A glutamate on one helix of the target, a DUF1330 domain-containing protein from Pseudomonadota, stood out as the hydrogen-bonding partner of the CDR2 loop of a 121-residue nanobody. Every structure and outcome described here came from computation, and none was measured at the bench.

Target sequence: MLKNKAAYLLFSFSQSENMKGFGTYARIADVILKKFGGELIIAGANASSISTFEGCWPAETGLSMIQFPSRQHLEDFWNCTEYQEIIEMRTNILKPNFTIGFSNK

Starting nanobody, numbered sequentially along the chain and not by an antibody scheme: QLQLVETGGGLVKPGGSLRLSCVVSGFSVSTSIMAWVRQAPGKELEWVSSIGAKSGFTYYEDSVKGRFTISTDNAKNTLYLQMSSLKPEDTAVYYCARLRSGDGDGGNDHWGQGTQVTVSS

Computed backbone of the complex, before any changes:
Amino acid sequence: MLKNKAAYLLFSFSQSENMKGFGTYARIADVILKKFGGELIIAGANASSISTFEGCWPAETGLSMIQFPSRQHLEDFWNCTEYQEIIEMRTNILKPNFTIGFSNK
Amino acid sequence: QLQLVETGGGLVKPGGSLRLSCVVSGFSVSTSIMAWVRQAPGKELEWVSSIGAKSGFTYYEDSVKGRFTISTDNAKNTLYLQMSSLKPEDTAVYYCARLRSGDGDGGNDHWGQGTQVTVSS
């Protein structure tokens, strides 16, 4: 059997003072990511959970990570109509620093 | 000029059903993420359900899943919430809302005036 390599969507964000609407985004996004086998494995690590050993990490900046069964699952999730139409619900609240996908190879 | 007008609220006994309607003007329900939110006495607004603009996929808060159904009629530019198996905890003012979806209108959601739903013996 061929073994697929897990893929990871890593995103970093600064958090607005007003979190109104984030719960709605999160519930909708959770339904969508699960359709593609995604699992949120780091849920909003914040400054108190982040140590900077090298380089610079911006103040008040968080980090989340979602694991997918393969790079293809991750890309299909990102590009699906369901997710694309709700992106601004997130970015109005969690201002993106970066969003990247990667896998072990 | 955007308007969202909710109707269909009322007094109903536990276990009963109601259908809420929201007639929309000034935009198409098919181009926006539409939602129902509610506010119980003394509580903050709570999201109840949403329907995707392009996808048509429906989403529900856990406490209403299986009991409430959101839908649209694009020809009538109307959003619906079919509520069944109603509980006293569902007592609230229900609002129809257009959730922001990237059209750059200042970042605000738009709301109707609300319709009262009271579930009581």
């Amino acid at each position: 059997m061929l073994k697929n390599k897990a893929a990871y969507l890593l995103f970093s964000f600064s958090q607005s003072e007003n979190m109104k609407g984030f719960g709605t985004y999160a519930r909708i996004a959770d339904v969508i990511l699960k359709k593609f086998g995604g699992e949120l494995i780091i849920a909003g690590a914040n400054a108190s959970s982040i140590s900077t050993f090298e380089g610079c990490w911006p103040a008040e900046t968080g980090l989340s990570m979602i694991q997918f069964p393969s790079r293809q699952h991750l890309e299909d999730f990102w590009n699906c109509t369901e997710y694309q139409e709700i992106i601004e619900m997130r970015t109005n609240i969690l201002k993106p620093n970066f969003t990247i996908g990667f896998s072990n190879k | 000029q955007l308007q969202l007008v909710e109707t269909g609220g009322g007094l109903v006994k536990p276990g009963g059903s109601l259908r809420l309607s929201c007639v929309v003007s000034g935009f198409s329900v098919s181009t926006s993420i539409m939602a129902w939110v509610r506010q119980a006495p003394g509580k903050e607004l709570e999201w109840v359900s949403s329907i995707g603009a392009k996808s048509g996929f429906t989403y529900y808060e856990d406490s209403v899943k299986g009991r409430f159904t959101i839908s649209t009629d694009n020809a009538k530019n109307t959003l619906y919430l079919q509520m069944s198996s109603l509980k006293p905890e569902d007592t609230a003012v229900y609002y129809c809302a257009r959730l922001r979806s990237g059209d750059g209108d200042g970042g605000n959601d738009h709301w109707g005036q609300g319709t009262q739903v009271t579930v009581s013996s």

That glutamate, target Glu85, was hydrogen-bonded to binder Ser55 and to the backbone of binder Ala53 and Lys54. Elsewhere on the mostly helical site, framework Trp47 lay against target Thr24 and Arg27, and CDR3 Leu99 against target Met89. Each trial made one swap in the binder, starting from the best design so far, called the template.

Trial 1 made Ser55Gly in CDR2, where the serine had rested against target Glu82 and hydrogen-bonded to Glu85. The variant's predicted affinity was lower than the template's. No reliable pose emerged, but glycine has no hydroxyl to offer a carboxylate, which may explain the loss.

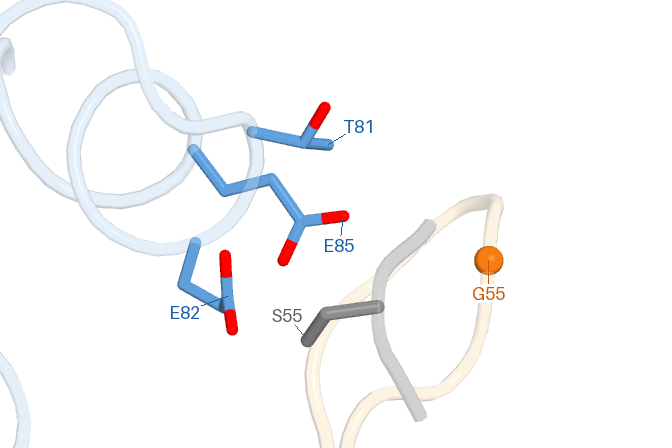
Ser55Gly, with the old side chain in gray, the new residue in orange and target Thr81, Glu82 and Glu85 in blue. Only one of the repeated predictions is pictured each time, with dashes for its possible hydrogen bonds; the text counts only contacts that most of the models share.

Trial 2 made Ala53Gly in CDR2, at an alanine whose backbone had bonded to target Glu85. The model showed tighter binding, and the variant became the template. Gly53 only grazed that glutamate, but binder Ser55 gained contact with target Thr81, and binder Phe57 with target Glu82. Removing the methyl group may have let the loop settle closer to the helix.

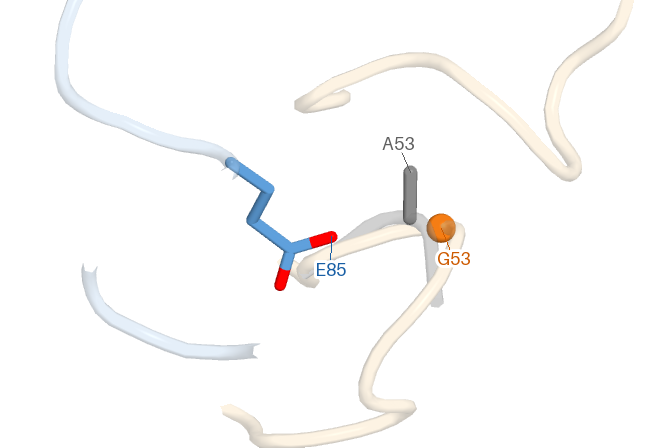
Ala53Gly, shown with target Glu85.

Trial 3 made Arg100Gly in CDR3, where the arginine had only brushed target Met89. Predicted binding became neither stronger nor weaker, so the template kept its arginine. Glycine brushed the same methionine, suggesting that the long side chain contributed little in this template.

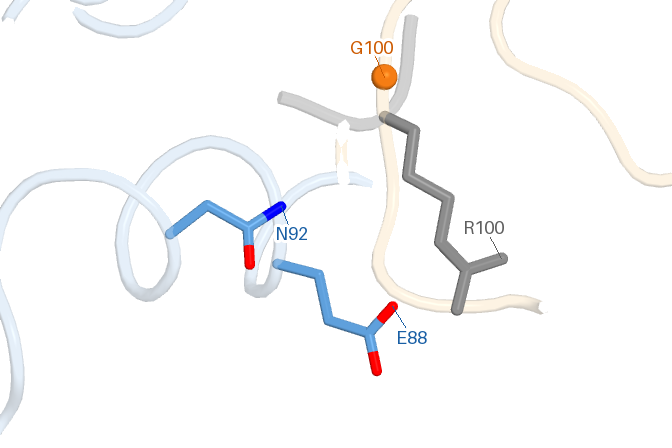
Arg100Gly, shown with target Glu88 and Asn92.

Trial 4 made Ile33Val in CDR1, where the isoleucine had leaned on target Glu85 and Ile86. With this swap the target was expected to be held more tightly, and it was carried forward. Valine kept the contact with target Glu85 but not Ile86, and binder Gly53 regained a backbone hydrogen bond to the glutamate. A branched side chain shorter by one carbon perhaps left CDR2 more room to approach.

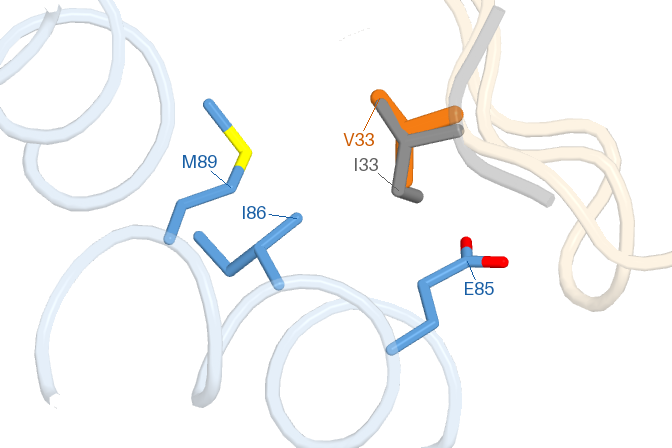
Ile33Val beside target Glu85, Ile86 and Met89.

Trial 5 made Ser101Arg in CDR3, at a serine that had skimmed target Glu88 and Asn92. Computed affinity was similar to that of the template, which stayed. Arginine made the same faint contacts and formed no salt bridge, so placing a positive charge near that glutamate was apparently not enough.

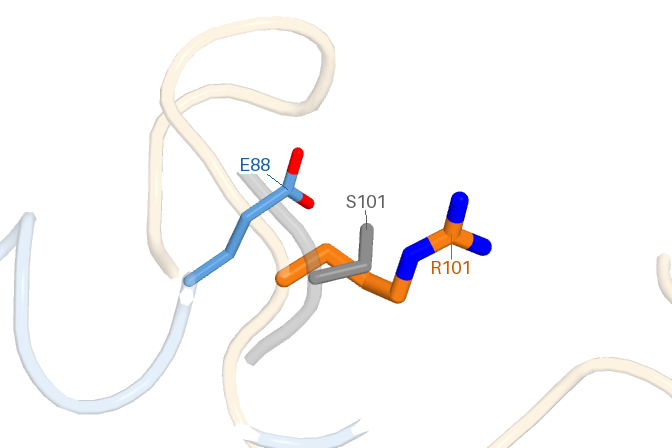
Ser101Arg beside target Glu88.

Trial 6 made Lys54Tyr in CDR2, where the lysine had bonded to target Glu85 through its backbone. Introducing it gave much looser predicted binding, and it was dropped. The variant could not be placed with confidence. Tyrosine offers the same backbone groups, so the bulky ring or the loss of positive charge near an acidic surface was a plausible cause.

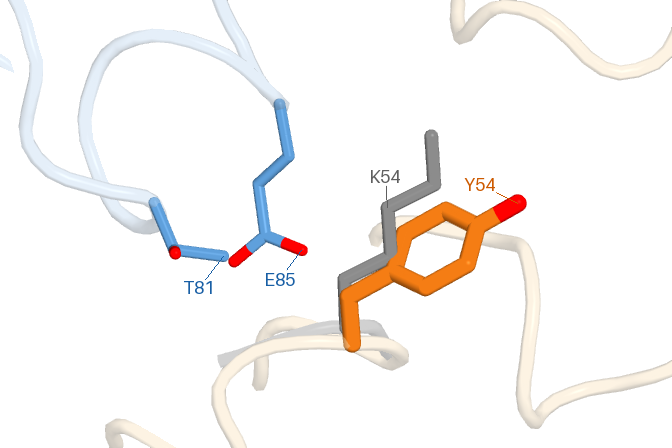
Lys54Tyr, shown with target Thr81 and Glu85.

Trial 7 made Phe57Gly in CDR2, where the ring had lain against target Val31, Lys35 and Glu82. The predicted effect was far weaker binding, and the phenylalanine stayed. There was no dependable pose to inspect. The ring had spanned two helical stretches of the target, and removing it probably cost nonpolar packing while making the loop floppier.

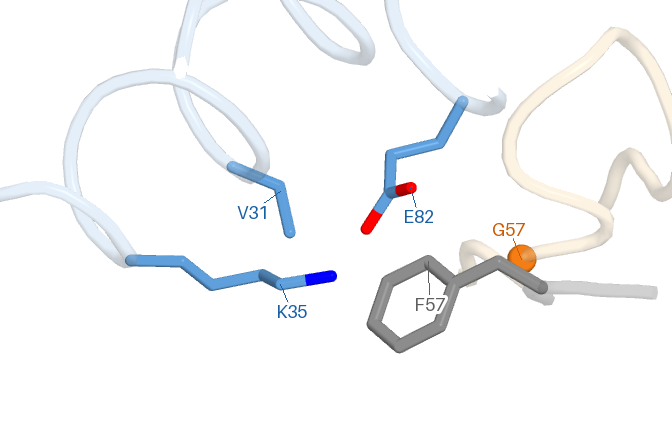
Phe57Gly laid onto the earlier design's pose, with target Val31, Lys35 and Glu82.

Trial 8 made Gly52His in CDR2, at a glycine in only marginal contact with target Glu85. The target was expected to be held far more weakly, so the swap was set aside. The model settled on no convincing arrangement. Despite its sparse contacts, the glycine may have occupied a spot with no room for a side chain.

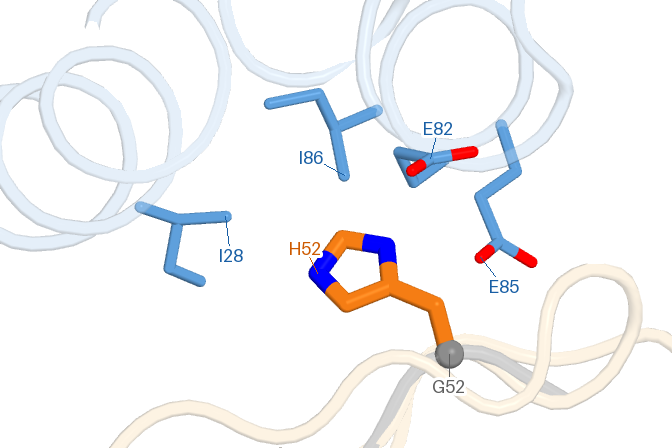
Gly52His laid onto the earlier design's pose, with target Ile28, Glu82, Glu85 and Ile86.

Trial 9 made Gly53Lys, at the glycine whose backbone had bonded to target Glu85. Predicted affinity was far lower than the template's, and glycine was retained. The new contacts were uncertain. Since alanine had also ranked below glycine, this position seemed to favor as little bulk as possible, even when the larger residue carried a charge complementary to the glutamate.

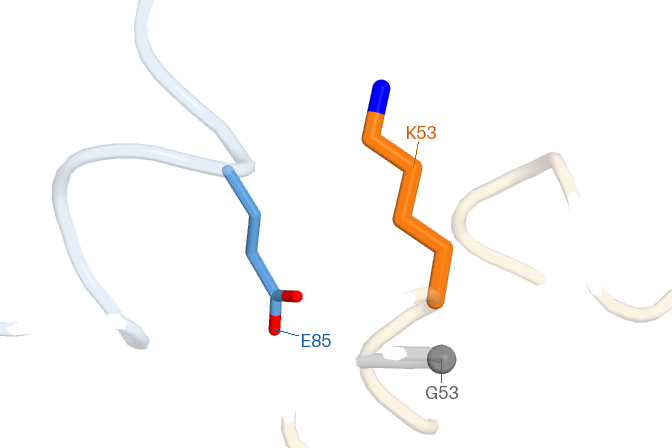
Gly53Lys beside target Glu85.

Trial 10 made Ser55Ala, where the serine had touched target Thr81 and Glu82 and bonded to Glu85 through both backbone and side chain. The model showed much looser binding, leaving the template unchanged. No trustworthy pose resulted. Alanine is serine without its hydroxyl, so the result pointed to that group's hydrogen bond, as the glycine swap here had.

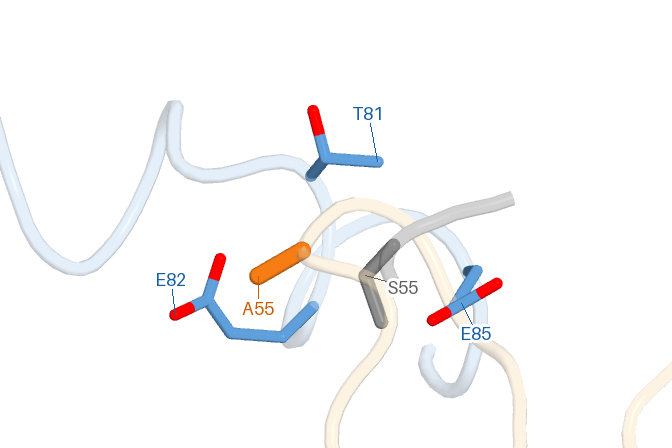
Ser55Ala laid onto the earlier design's pose, with target Thr81, Glu82 and Glu85.

Trial 11 made Ser101Asn, at the CDR3 serine lightly touching target Glu88 and Asn92. Binding was predicted to get neither stronger nor weaker, and the swap was not kept. Asparagine only grazed target Glu85 and Glu88. Like arginine, it seemed to find no firm partner for its polar end.

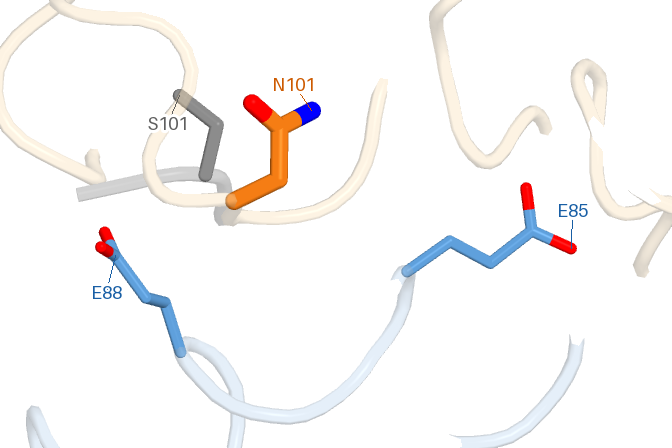
Ser101Asn, shown with target Glu85 and Glu88.

Trial 12 made Gly52Ser, at the glycine that had just reached target Glu85. The variant was predicted to hold the target far more weakly and was discarded. Its placement remained uncertain. With small serine sharing the fate of histidine, the position probably needed either the empty space or the backbone angles that glycine allows.

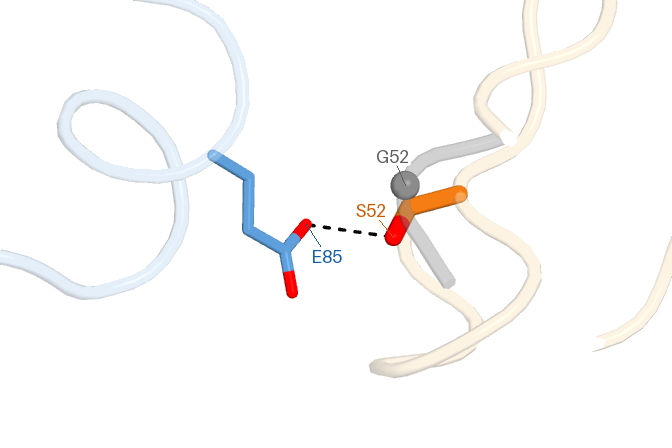
Gly52Ser beside target Glu85.

Trial 13 made Ser101Gly, removing the side chain of the residue that had skimmed target Glu88 and Asn92. Computed affinity was higher, and this variant became the template. Gly101 lightly touched target Met89, Asn92 and Ile93, while binder Arg100 gained a backbone hydrogen bond to target Asn92. Arginine and asparagine had changed little here, so the benefit likely came from glycine's freedom to reshape the loop.

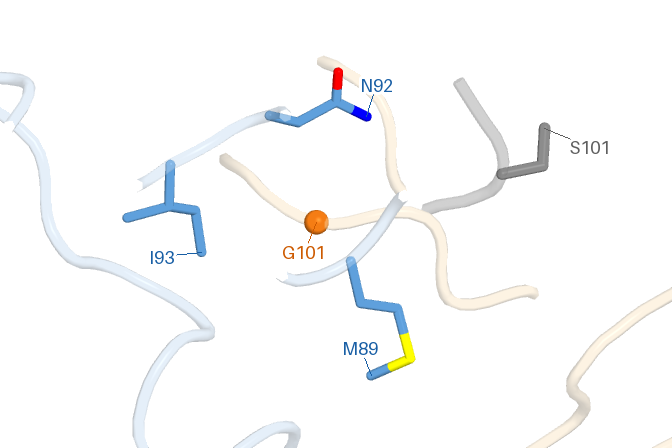
Ser101Gly, with the old binder laid onto the new pose beside target Met89, Asn92 and Ile93.

Trial 14 made Tyr59Phe in CDR2, where the tyrosine had covered a hydrophobic patch of target Ile28, Val31 and Ile32. Introducing it loosened the predicted binding, so tyrosine stayed. Phenylalanine covered the same residues, and the contacts did not explain why the hydroxyl mattered.

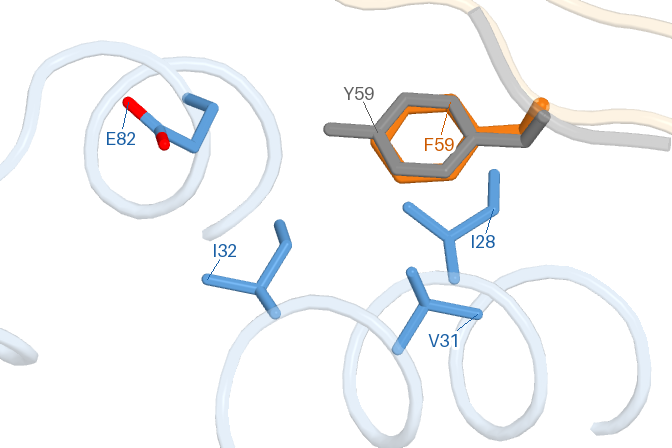
Tyr59Phe, shown with target Ile28, Val31, Ile32 and Glu82.

Trial 15 made Arg100Gly on the current template, in which the arginine had a salt bridge with target Glu88 and a backbone hydrogen bond to Asn92. The predicted effect was weaker binding, and the swap was rejected. Glycine preserved the backbone bond but lost the salt bridge, the likely source of the cost. The same swap had been neutral in trial 3, when there was no such bridge to lose.

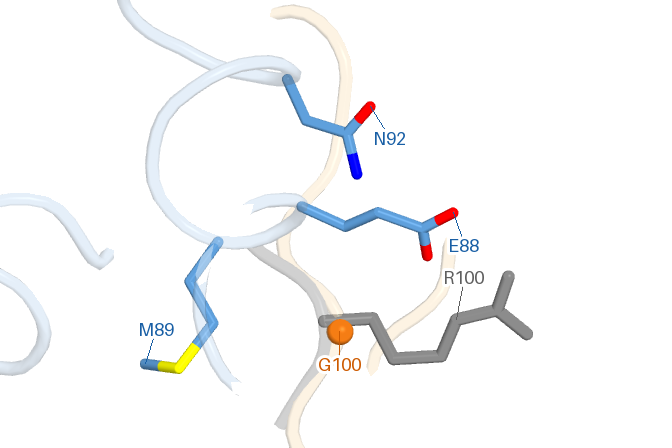
Arg100Gly beside target Glu88, Met89 and Asn92.

Trial 16 made Gly102Glu in CDR3, at a glycine in glancing contact with target Lys20 and Ile93. The target was expected to be held more weakly, and the template stood. The new glutamate found no lasting contact, even with that lysine, and binder Gly53 lost its backbone bond to target Glu85. The swap may have altered CDR3 enough to shift how the whole nanobody sat.

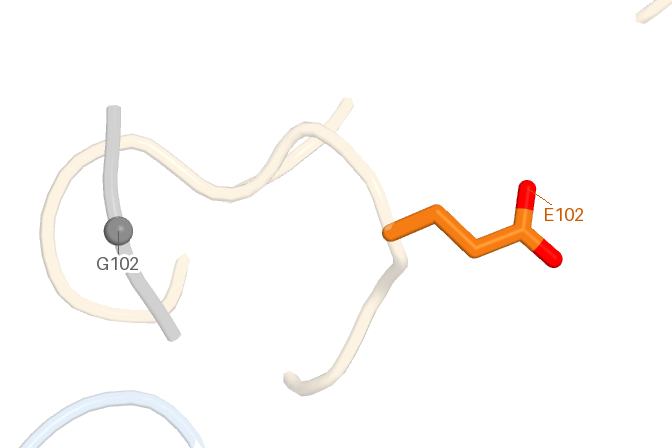
Gly102Glu, with the old binder laid onto the new pose and no target residue near enough to draw.

Trial 17 made Lys54His, where the lysine had rested on target Glu85 and bonded to it through the backbone. Predicted affinity fell far below the template's, so lysine was kept. Histidine retained both interactions, leaving the drop unexplained by contacts alone. Like tyrosine, it put a largely uncharged ring in place of a flexible, positive chain, which may have suited the acidic helix poorly.

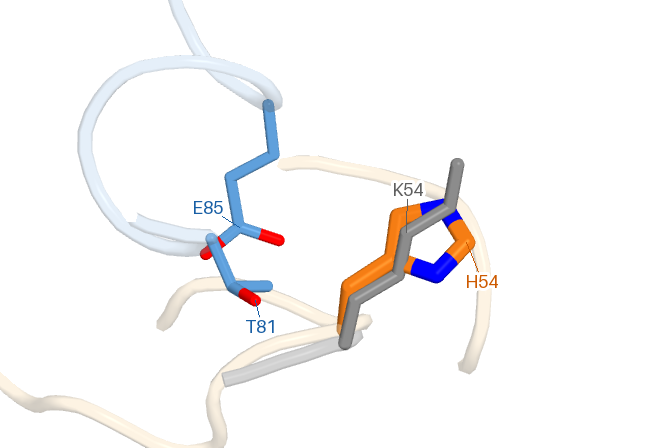
Lys54His, shown with target Thr81 and Glu85.

Trial 18 made Ser55Lys, at the serine nestled against target Thr81 and Glu82 and hydrogen-bonded to Glu85. Modelled binding was much looser, and the swap went no further. No credible pose was found. Although its charge complemented the glutamates, lysine was probably too long to reproduce the close hydrogen bond of the hydroxyl.

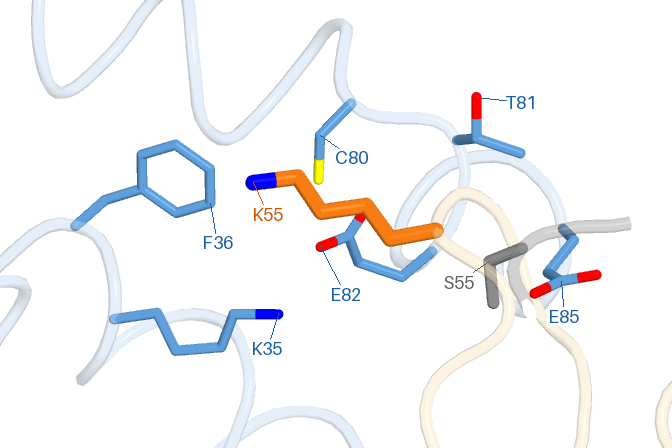
Ser55Lys laid onto the earlier design's pose, with target Lys35, Phe36, Cys80, Thr81, Glu82 and Glu85.

Trial 19 made Ser55Thr, adding a methyl group to the residue that had met target Thr81 and Glu82 and bonded to Glu85. The target was predicted to be held far more weakly, and serine remained. Threonine touched these same residues and kept a side-chain hydrogen bond to target Glu85, but the backbone bond was gone. A hydroxyl alone was apparently insufficient, perhaps because the branch pushed the backbone out of position.

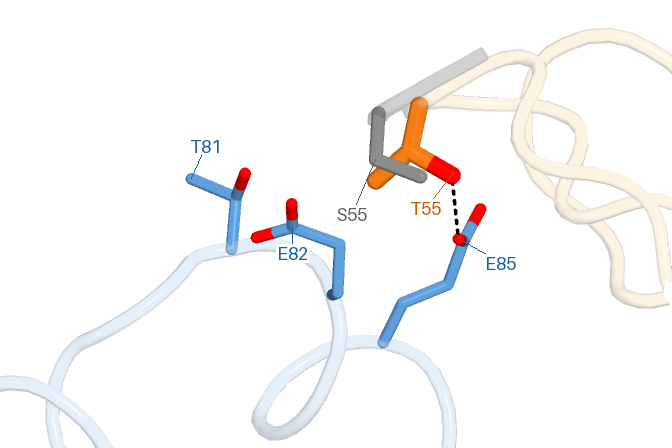
Ser55Thr beside target Thr81, Glu82 and Glu85.

The best design overall was the template from trial 13, carrying Ile33Val, Ala53Gly and Ser101Gly. Its predicted binding ranked far above that of the start, although confidence in its modelled interface was only moderate.

Final sequence: QLQLVETGGGLVKPGGSLRLSCVVSGFSVSTSVMAWVRQAPGKELEWVSSIGGKSGFTYYEDSVKGRFTISTDNAKNTLYLQMSSLKPEDTAVYYCARLRGGDGDGGNDHWGQGTQVTVSS

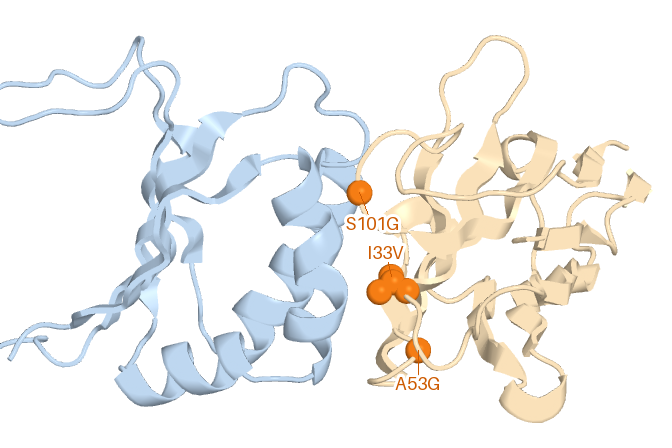
The whole final complex, with the target in pale blue, the binder in pale orange and the Ile33Val, Ala53Gly and Ser101Gly positions as orange spheres.

Taken together, the predictions favored a binder that fitted CDR2 closely around target Glu85, using the backbone of binder residues 53 to 55 and the small, unbranched side chain of Ser55. They favored glycine at binder positions 52 and 53, a flexible, positive lysine at 54, and valine over isoleucine at 33. Aromatic rings flanked this center, with binder Phe57 against target Lys35 and Glu82, and binder Tyr59, hydroxyl included, over target Ile28, Val31 and Ile32. In CDR3 they favored Gly101 next to an Arg100 that paired with target Glu88 and bonded through its backbone to target Asn92. Binder Trp47, Leu99 and Asn108 also lined the interface, but were never varied.

The changes to avoid, by these predictions, were added bulk at binder positions 52 and 53, rings at 54, replacement of Ser55, removal of the ring at 57, glutamate at 102, and loss of Arg100 once its salt bridge had formed. None of the added positive charges improved predicted binding to this acidic helix, whereas smaller residues did where they seemed to let the loops settle against it.